# Nanobody mutations against the bacterial ATP synthase epsilon chain

Target, the ATP synthase epsilon chain: MAALQVELVAADRKVWEGEASQVSARSVEGDLGVLPGHQPMLCVLAEGEVRINSGGWRTATVDGGFMSVDHDRVTIVAETVDAAGMGS

Starting nanobody, numbered sequentially: EVQLVESGGGLVQTGDSLRLSCAASGSTVGILSMAWFRQAPGKQRELVARVTFRGRTTYADFAKVRFTISRDTAKQTVYLQMSSLRPEDTAVYYCAVKFLTDTYWGQGTQVTVSS

This is the structural model for those sequences.
């Protein structure tokens, strides 16, 4: 099964990393979803949820930031991340 | 690929003011923060000030009163206004940019403060 390699990074720490089947996020231009095989992309995120499907859906809230997708690697950076919904 | 161009360094007298500039170009979408560091001879490189893309600033204790960081997001340029300069401020000042998770450094600009 194809998978995304996901990294969620706040200014002060790496919040979460792992494999995922899907990531969704709220960009400044609209909501978007990322599956394995997605073309390279770098977008500006709006304040809102980032959802990661890794053995179930996990949710974080970012205060804005950036999401980079390249060769099934997804890097999400934000100044502040509320990660209560990501589990431990 | 972020390219950084620093300017504004030089030789000044104690008590003078000086303004450093650093312009980022190339792939500038994804710049999370811009900062100034300095390194005096025989010392470790140290943070002077940082500003995030949301506008939050952080200053080293020695810089809080005398130095001001600001950024022009349209030009992707960061400035460091230095006032009441002292001989101990003599150092190479480096621009740093955090692009996503990577850090890019400028070549540095020399600031020398004479007595």

All structures and outcomes here come from computation rather than measurement.

## T52D and F53Y

In the binder's CDR2, T52 packs against target E79 and hydrogen-bonds to it, while F53 lies on target G65 and F66. With T52D and F53Y installed, the nanobody is predicted to be a far inferior binder, and the starting design remains the incumbent.

The mutant has no reliable pose. Aspartate may be repelled by target E79, but its effect cannot be separated from that of the tyrosine.

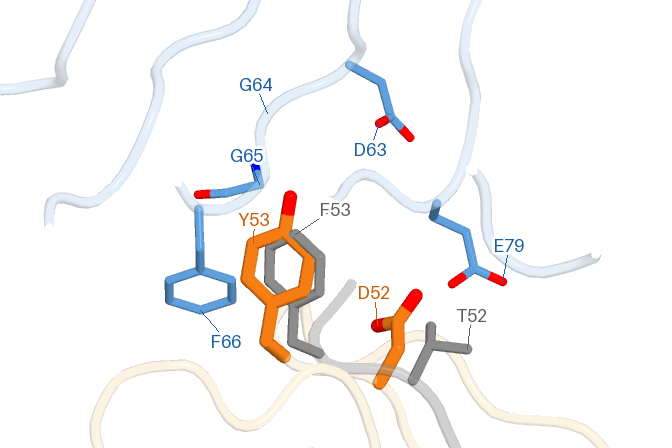
T52D and F53Y near target D63, G65, F66 and E79, with old side chains gray, new ones orange and target residues blue. Only one of the repeated predictions is pictured each time, with dashes for its possible hydrogen bonds; the text follows the consensus of the predictions, so the two can differ.

## I31P and T52I

Binder I31, in CDR1, grazes target F66, and T52 hydrogen-bonds to target E79. The I31P and T52I mutant shows a large loss of predicted affinity.

It cannot be placed confidently on the target. Isoleucine lacks threonine's hydroxyl and proline restricts the loop backbone, so either mutation could be responsible.

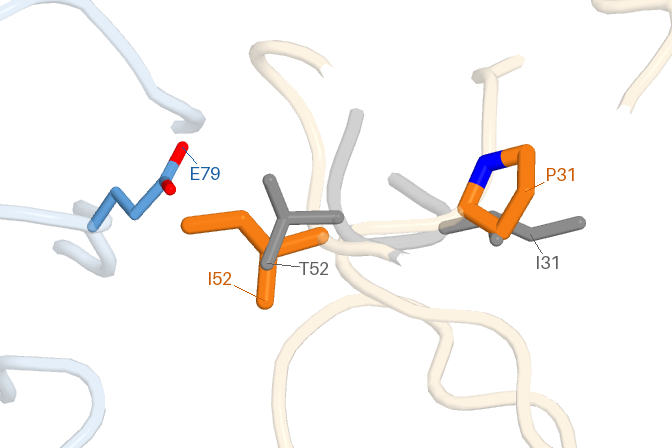
I31P and T52I laid onto the earlier design's pose, with target E79.

## L32F

Binder L32, in CDR1, only brushes target F66, A78 and E79. What L32F does to predicted binding is strengthen it, and this mutant becomes the incumbent.

F32 packs against target A11, V77, A78 and E79. The larger, flat ring probably reaches a mostly nonpolar patch that leucine leaves poorly covered.

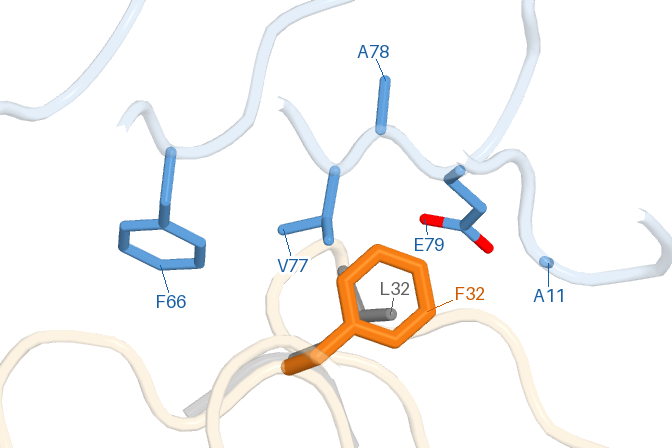
L32F among target A11, F66, V77, A78 and E79.

## I31Y and T52R

Binder I31 sits at the edge of target F66, and T52 has its hydrogen bond to target E79. After I31Y and T52R, the binder is expected to hold the target more loosely than the incumbent does.

Y31 still only grazes target F66, and R52 rests on target E79 without a hydrogen bond or salt bridge. Binder V29 gains target V44 and binder F99 gains target L42, but binder L100 loses target L42 and F66. The new packing apparently fails to repay what is lost.

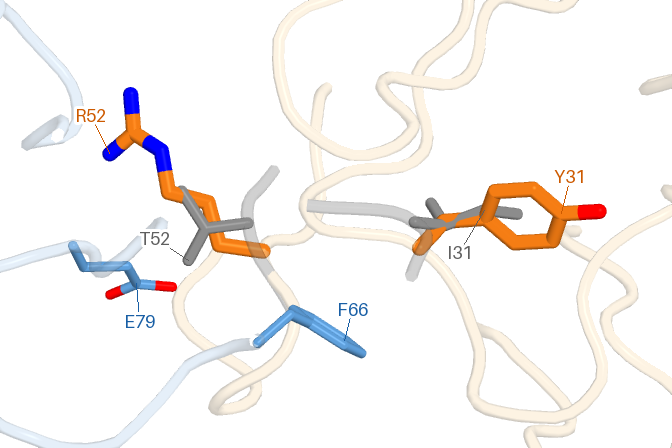
I31Y and T52R with target F66 and E79.

## G30M

Binder G30, in CDR1, makes only glancing contact with target F66. Once G30M is made, the modelled interaction is severely undermined.

No dependable pose emerges. Glycine fits tight spaces and allows backbone angles that other residues disfavor, and either property may matter here.

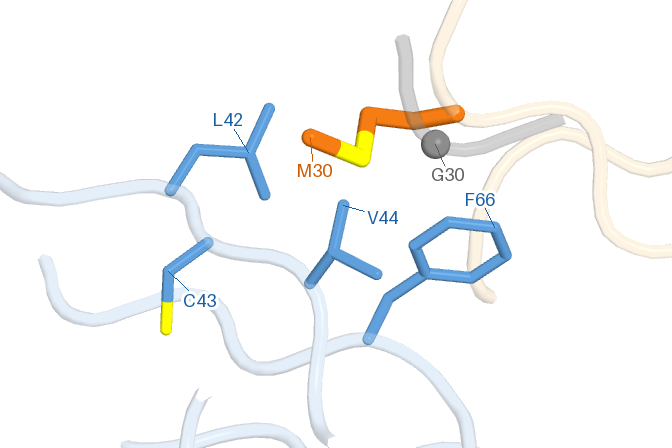
G30M near target L42, C43, V44 and F66.

## G30F and F32L

Consider G30F with F32L. Binder G30 skims target F66, while F32 covers target A11, V77, A78 and E79. Relative to the incumbent, predicted affinity is sharply lowered.

The pose is uncertain. Returning to leucine undoes the earlier gain, and a ring in place of glycine may add a cost of its own.

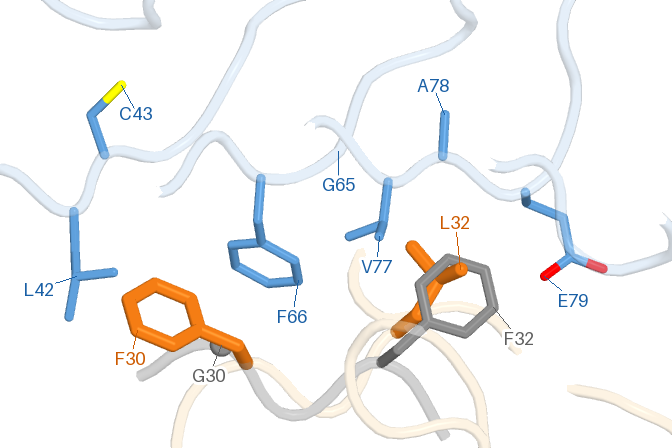
G30F and F32L near target L42, F66, V77, A78 and E79.

## I31R and T101L

Binder I31 brushes target F66, and T101, in CDR3, packs against target V9. With I31R and T101L installed, the nanobody is predicted to be a much poorer binder.

There is no reliable pose to explain why. Both the new charge in CDR1 and the extra bulk beside target V9 are possible causes.

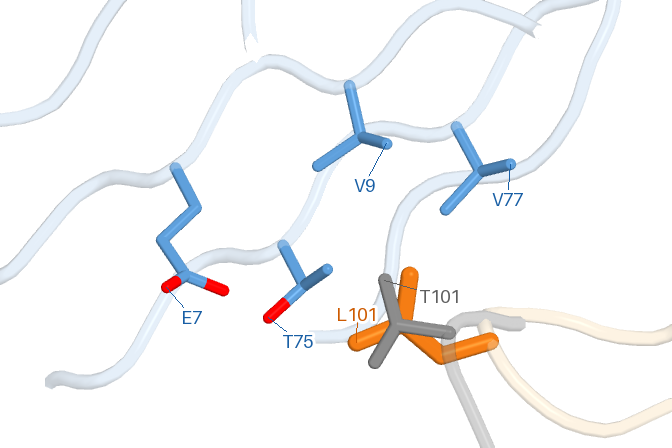
T101L with target E7, V9, T75 and V77.

## T52K and L100D

Binder T52 hydrogen-bonds to target E79, and L100, in CDR3, rests on target L42 and F66. Together, T52K and L100D give a large loss of predicted affinity.

The mutant finds no convincing placement. Burying aspartate against two hydrophobic side chains is likely to be costly, though the lysine may contribute too.

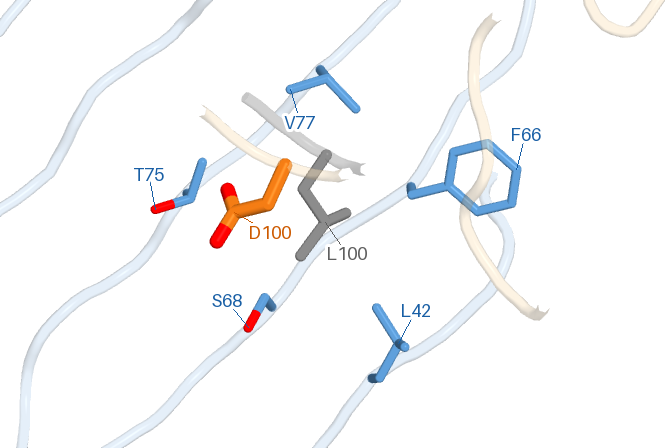
L100D laid onto the earlier design's pose, near target L42, F66, S68, T75 and V77.

## T58E

Binder T58, in CDR2, has no consistent contact with the target. T58E leaves predicted binding about as it is, and the mutation is not carried forward.

E58 makes no lasting contact either, which probably explains why the added charge matters so little.

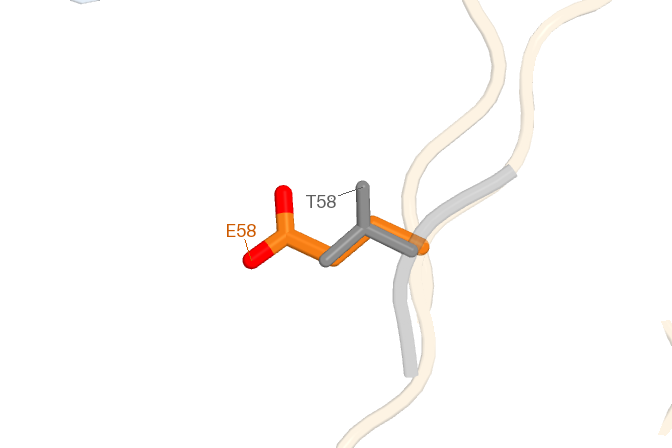
T58E, with no target residue close enough to be drawn.

## L100Y

Binder L100 lies against target L42 and F66. After L100Y, the binder is expected to hold the target far more loosely than the incumbent does.

No trustworthy pose results. This single mutation suggests that a site suited to leucine cannot accommodate tyrosine's long, rigid ring or its polar hydroxyl.

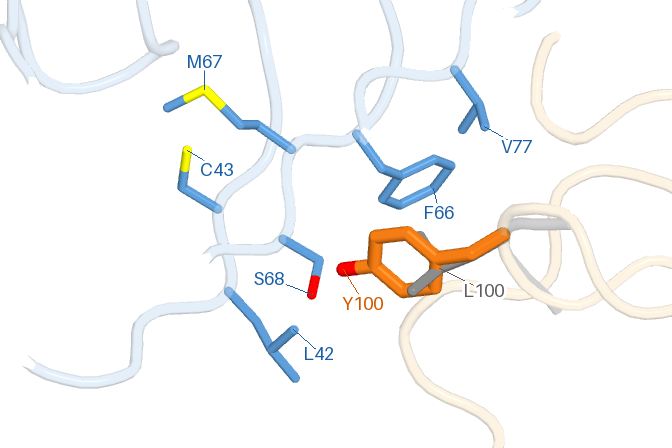
L100Y near target L42, F66, S68 and V77.

## F32Y and L100P

Binder F32 packs against target A11, V77, A78 and E79, and L100 against target L42 and F66. Once F32Y and L100P are made, the computed interaction is greatly weakened.

The binding geometry is unresolved. A hydroxyl enters one hydrophobic contact while proline shortens the side chain at another and may distort CDR3, so the blame cannot be assigned.

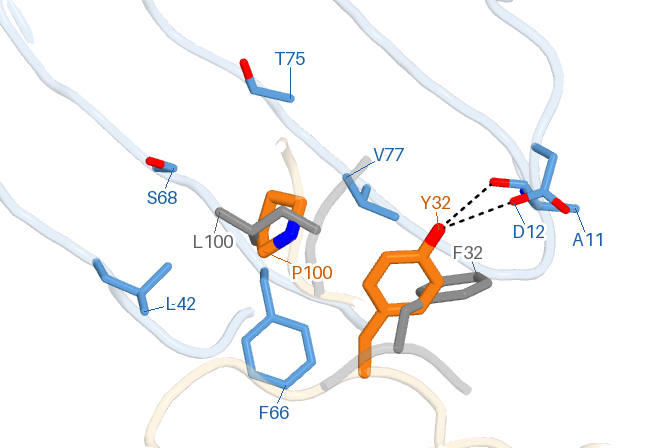
F32Y and L100P near target A11, D12, L42, F66 and V77.

## V29A and F32A

Consider V29A with F32A, both in CDR1. Binder V29 sits on target L42, and F32 on target A11, V77, A78 and E79. Predicted affinity is lowered relative to the incumbent.

A29 merely grazes target L42 and F66, and A32 grazes target F66 and V77. Binder L100 picks up target V77, but this seems too little to replace the packing of the two trimmed side chains.

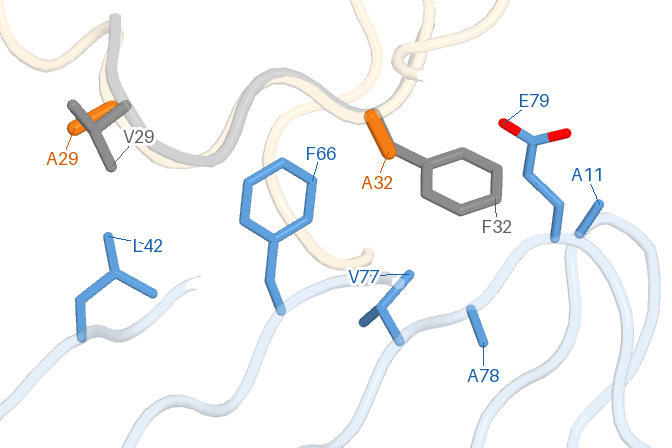
V29A and F32A with target A11, L42, F66, V77, A78 and E79.

## G30F

Binder G30 lightly touches target F66. With G30F installed alone, the nanobody is predicted to be an inferior binder.

F30 packs against target L42, C43, V44 and F66, and binder F32 gains target F66. However, binder V29, L100 and T101 lose their packing on target L42, F66 and V9, respectively. The ring appears to win its contacts by displacing more useful ones.

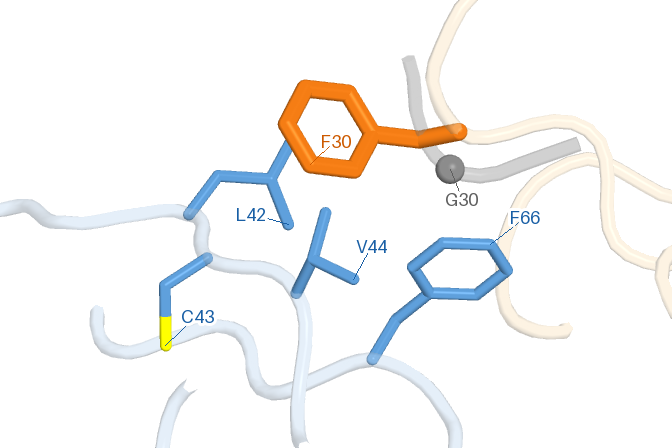
G30F beside target L42, C43, V44 and F66.

## G30T

G30T puts a small, polar side chain where the binder's glycine skims target F66. The mutant shows a large loss of predicted affinity.

It has no well-defined pose. Since even threonine is not tolerated, the loop may depend on glycine's backbone freedom as well as its small size.

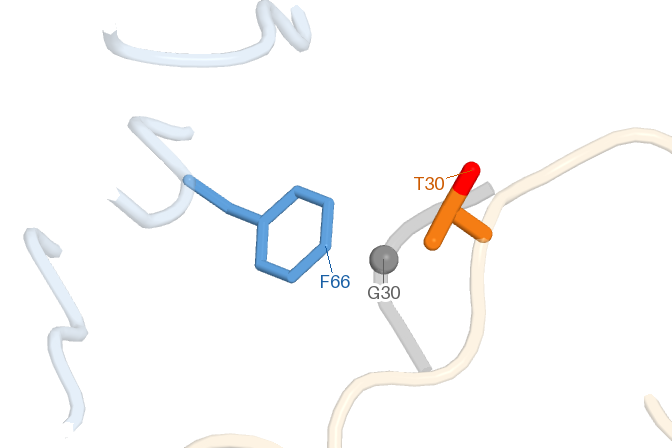
G30T laid onto the earlier design's pose, with target F66.

## T52R and T101K

Binder T52 hydrogen-bonds to target E79, and T101 leans on target V9. What T52R and T101K do to predicted binding is weaken it.

R52 keeps only packing with target E79, while K101 trades target V9 for a salt bridge with target E7. Binder F32 gains target F66 but loses target A11, and binder R54 stops packing against target E79. The salt bridge apparently does not offset these losses, perhaps because water competes for exposed charges.

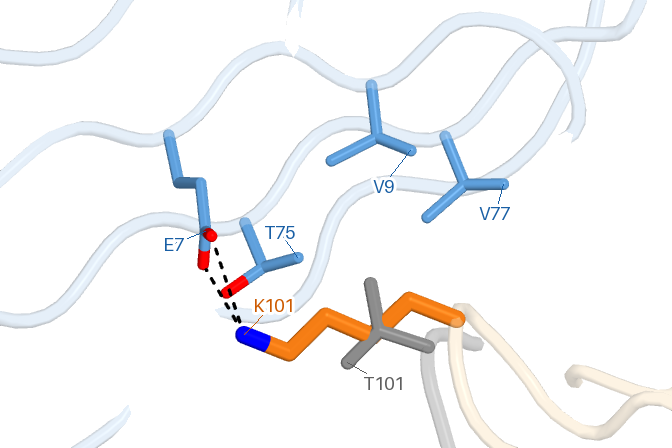
T101K with target E7, V9, T75 and V77.

## T52Y

Binder T52 touches target E79 through both packing and a hydrogen bond. After T52Y, the binder is expected to hold the target more tightly than the incumbent does. The new incumbent carries L32F and T52Y.

Y52 gives up the hydrogen bond but packs against both target E79 and A11. The ring probably extends the patch that binder F32 covers, and this seems to be worth more than the lost bond.

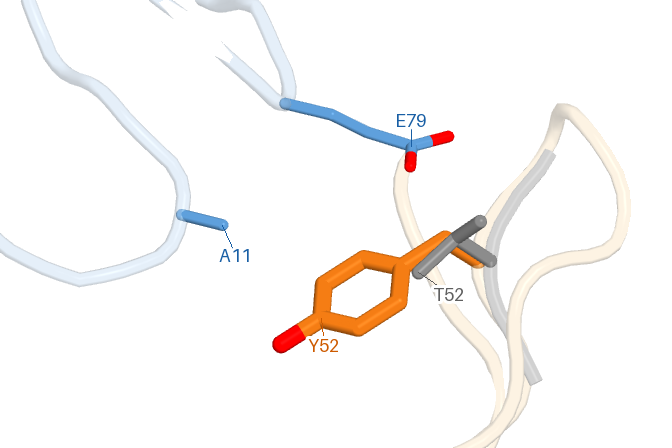
T52Y with target A11 and E79.

## V29R and F99Y

In the current incumbent, V29 in CDR1 and F99 in CDR3 each only brush target L42. Once V29R and F99Y are made, the modelled interaction is strengthened, and both mutations join the incumbent.

R29 packs against target L42, plausibly through the nonpolar stem of its side chain. Y99 remains at the margin of that residue, and binder F53 loses a contact it had acquired with target E79. The contacts point toward R29, but neither mutation is tested alone.

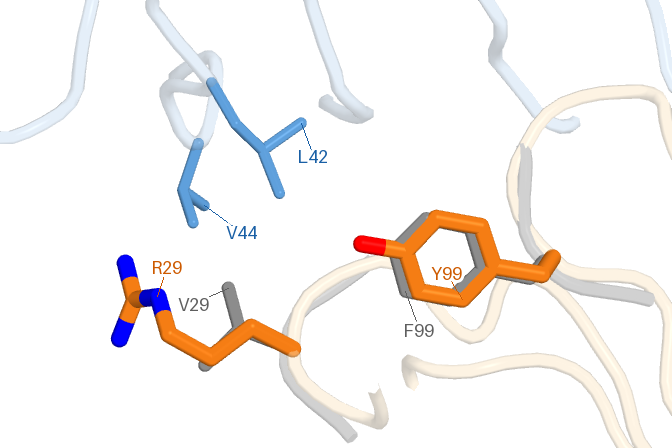
V29R and F99Y near target L42 and V44.

## G30L

Consider G30L, at a binder glycine that now grazes target L42 and F66. Relative to the incumbent, predicted affinity is greatly lowered.

L30 packs against both residues, but binder L100 loses target F66, as it does with G30F. A side chain here may compete with CDR3 for the same surface, strain CDR1, or both.

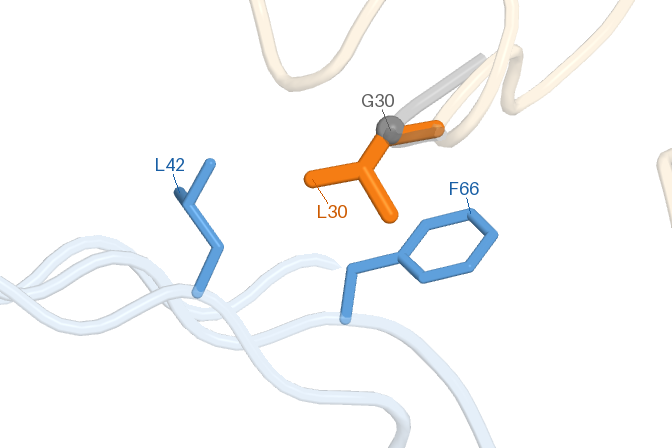
G30L with target L42 and F66.

## F32Y

Binder F32 now packs against target A11, F66, V77, A78 and E79. With F32Y installed, the nanobody is predicted to be a far inferior binder, so the incumbent stays.

Y32 hydrogen-bonds to the backbone of target A11 and A78 and keeps all the packing except that with target F66. These contacts do not readily explain so large a drop. Stripping water from the hydroxyl and making room for it may cost more than its bonds return.

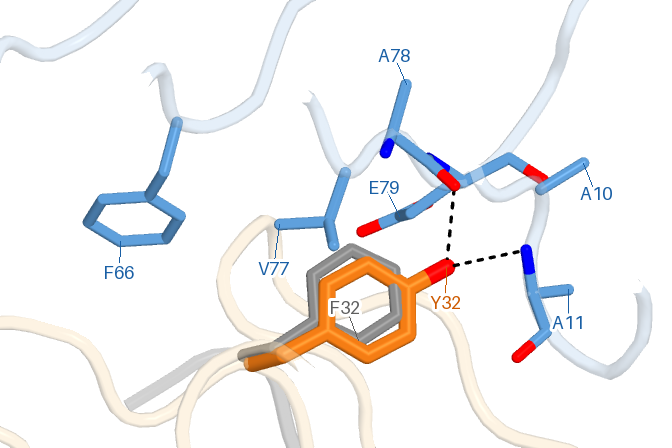
F32Y among target A10, A11, F66, V77, A78 and E79.

## The final design: V29R, L32F, T52Y and F99Y

The best design overall has a confidently modelled interface and is predicted to bind far better than the starting nanobody.

Final sequence: EVQLVESGGGLVQTGDSLRLSCAASGSTRGIFSMAWFRQAPGKQRELVARVYFRGRTTYADFAKVRFTISRDTAKQTVYLQMSSLRPEDTAVYYCAVKYLTDTYWGQGTQVTVSS

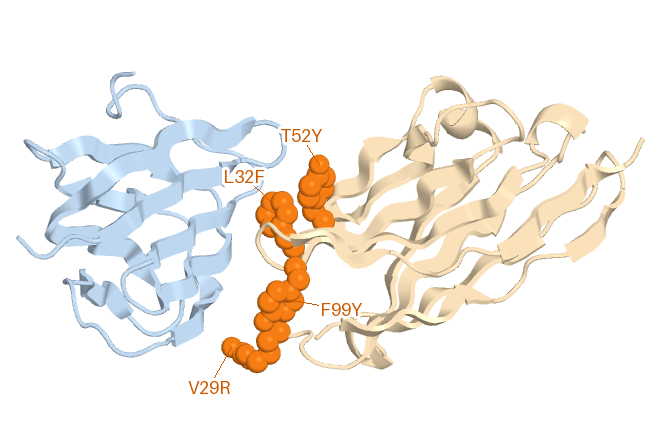
The whole final complex, with the target pale blue, the binder pale orange and side chains that differ from the start as orange spheres.

## What this target wants from a binder

The predictions favor close packing over the target's nonpolar V9, A11, L42, F66, V77 and A78. At binder position 32 they prefer phenylalanine to leucine or tyrosine, and at position 52 they prefer tyrosine to threonine. Both rings meet target A11 and E79.

Binder F53 supplies an aromatic ring over target G65 and F66, L100 an aliphatic side chain against target F66, and T101 a small one against target V9. Binder R29 reaches target L42 and is favored together with Y99. The polar contacts come from binder R54, bonded to the backbone of target D63, and binder R56, paired with target E79, although neither arginine is tested by mutation.

The predictions also favor keeping glycine at binder position 30, where every replacement tried does worse, and avoiding tyrosine at positions 32 and 100. Charged residues at 52, 100 and 101 fare poorly too, but appear only in double mutants. New hydrogen bonds, salt bridges or packing deserve caution whenever they displace the hydrophobic contacts already in place.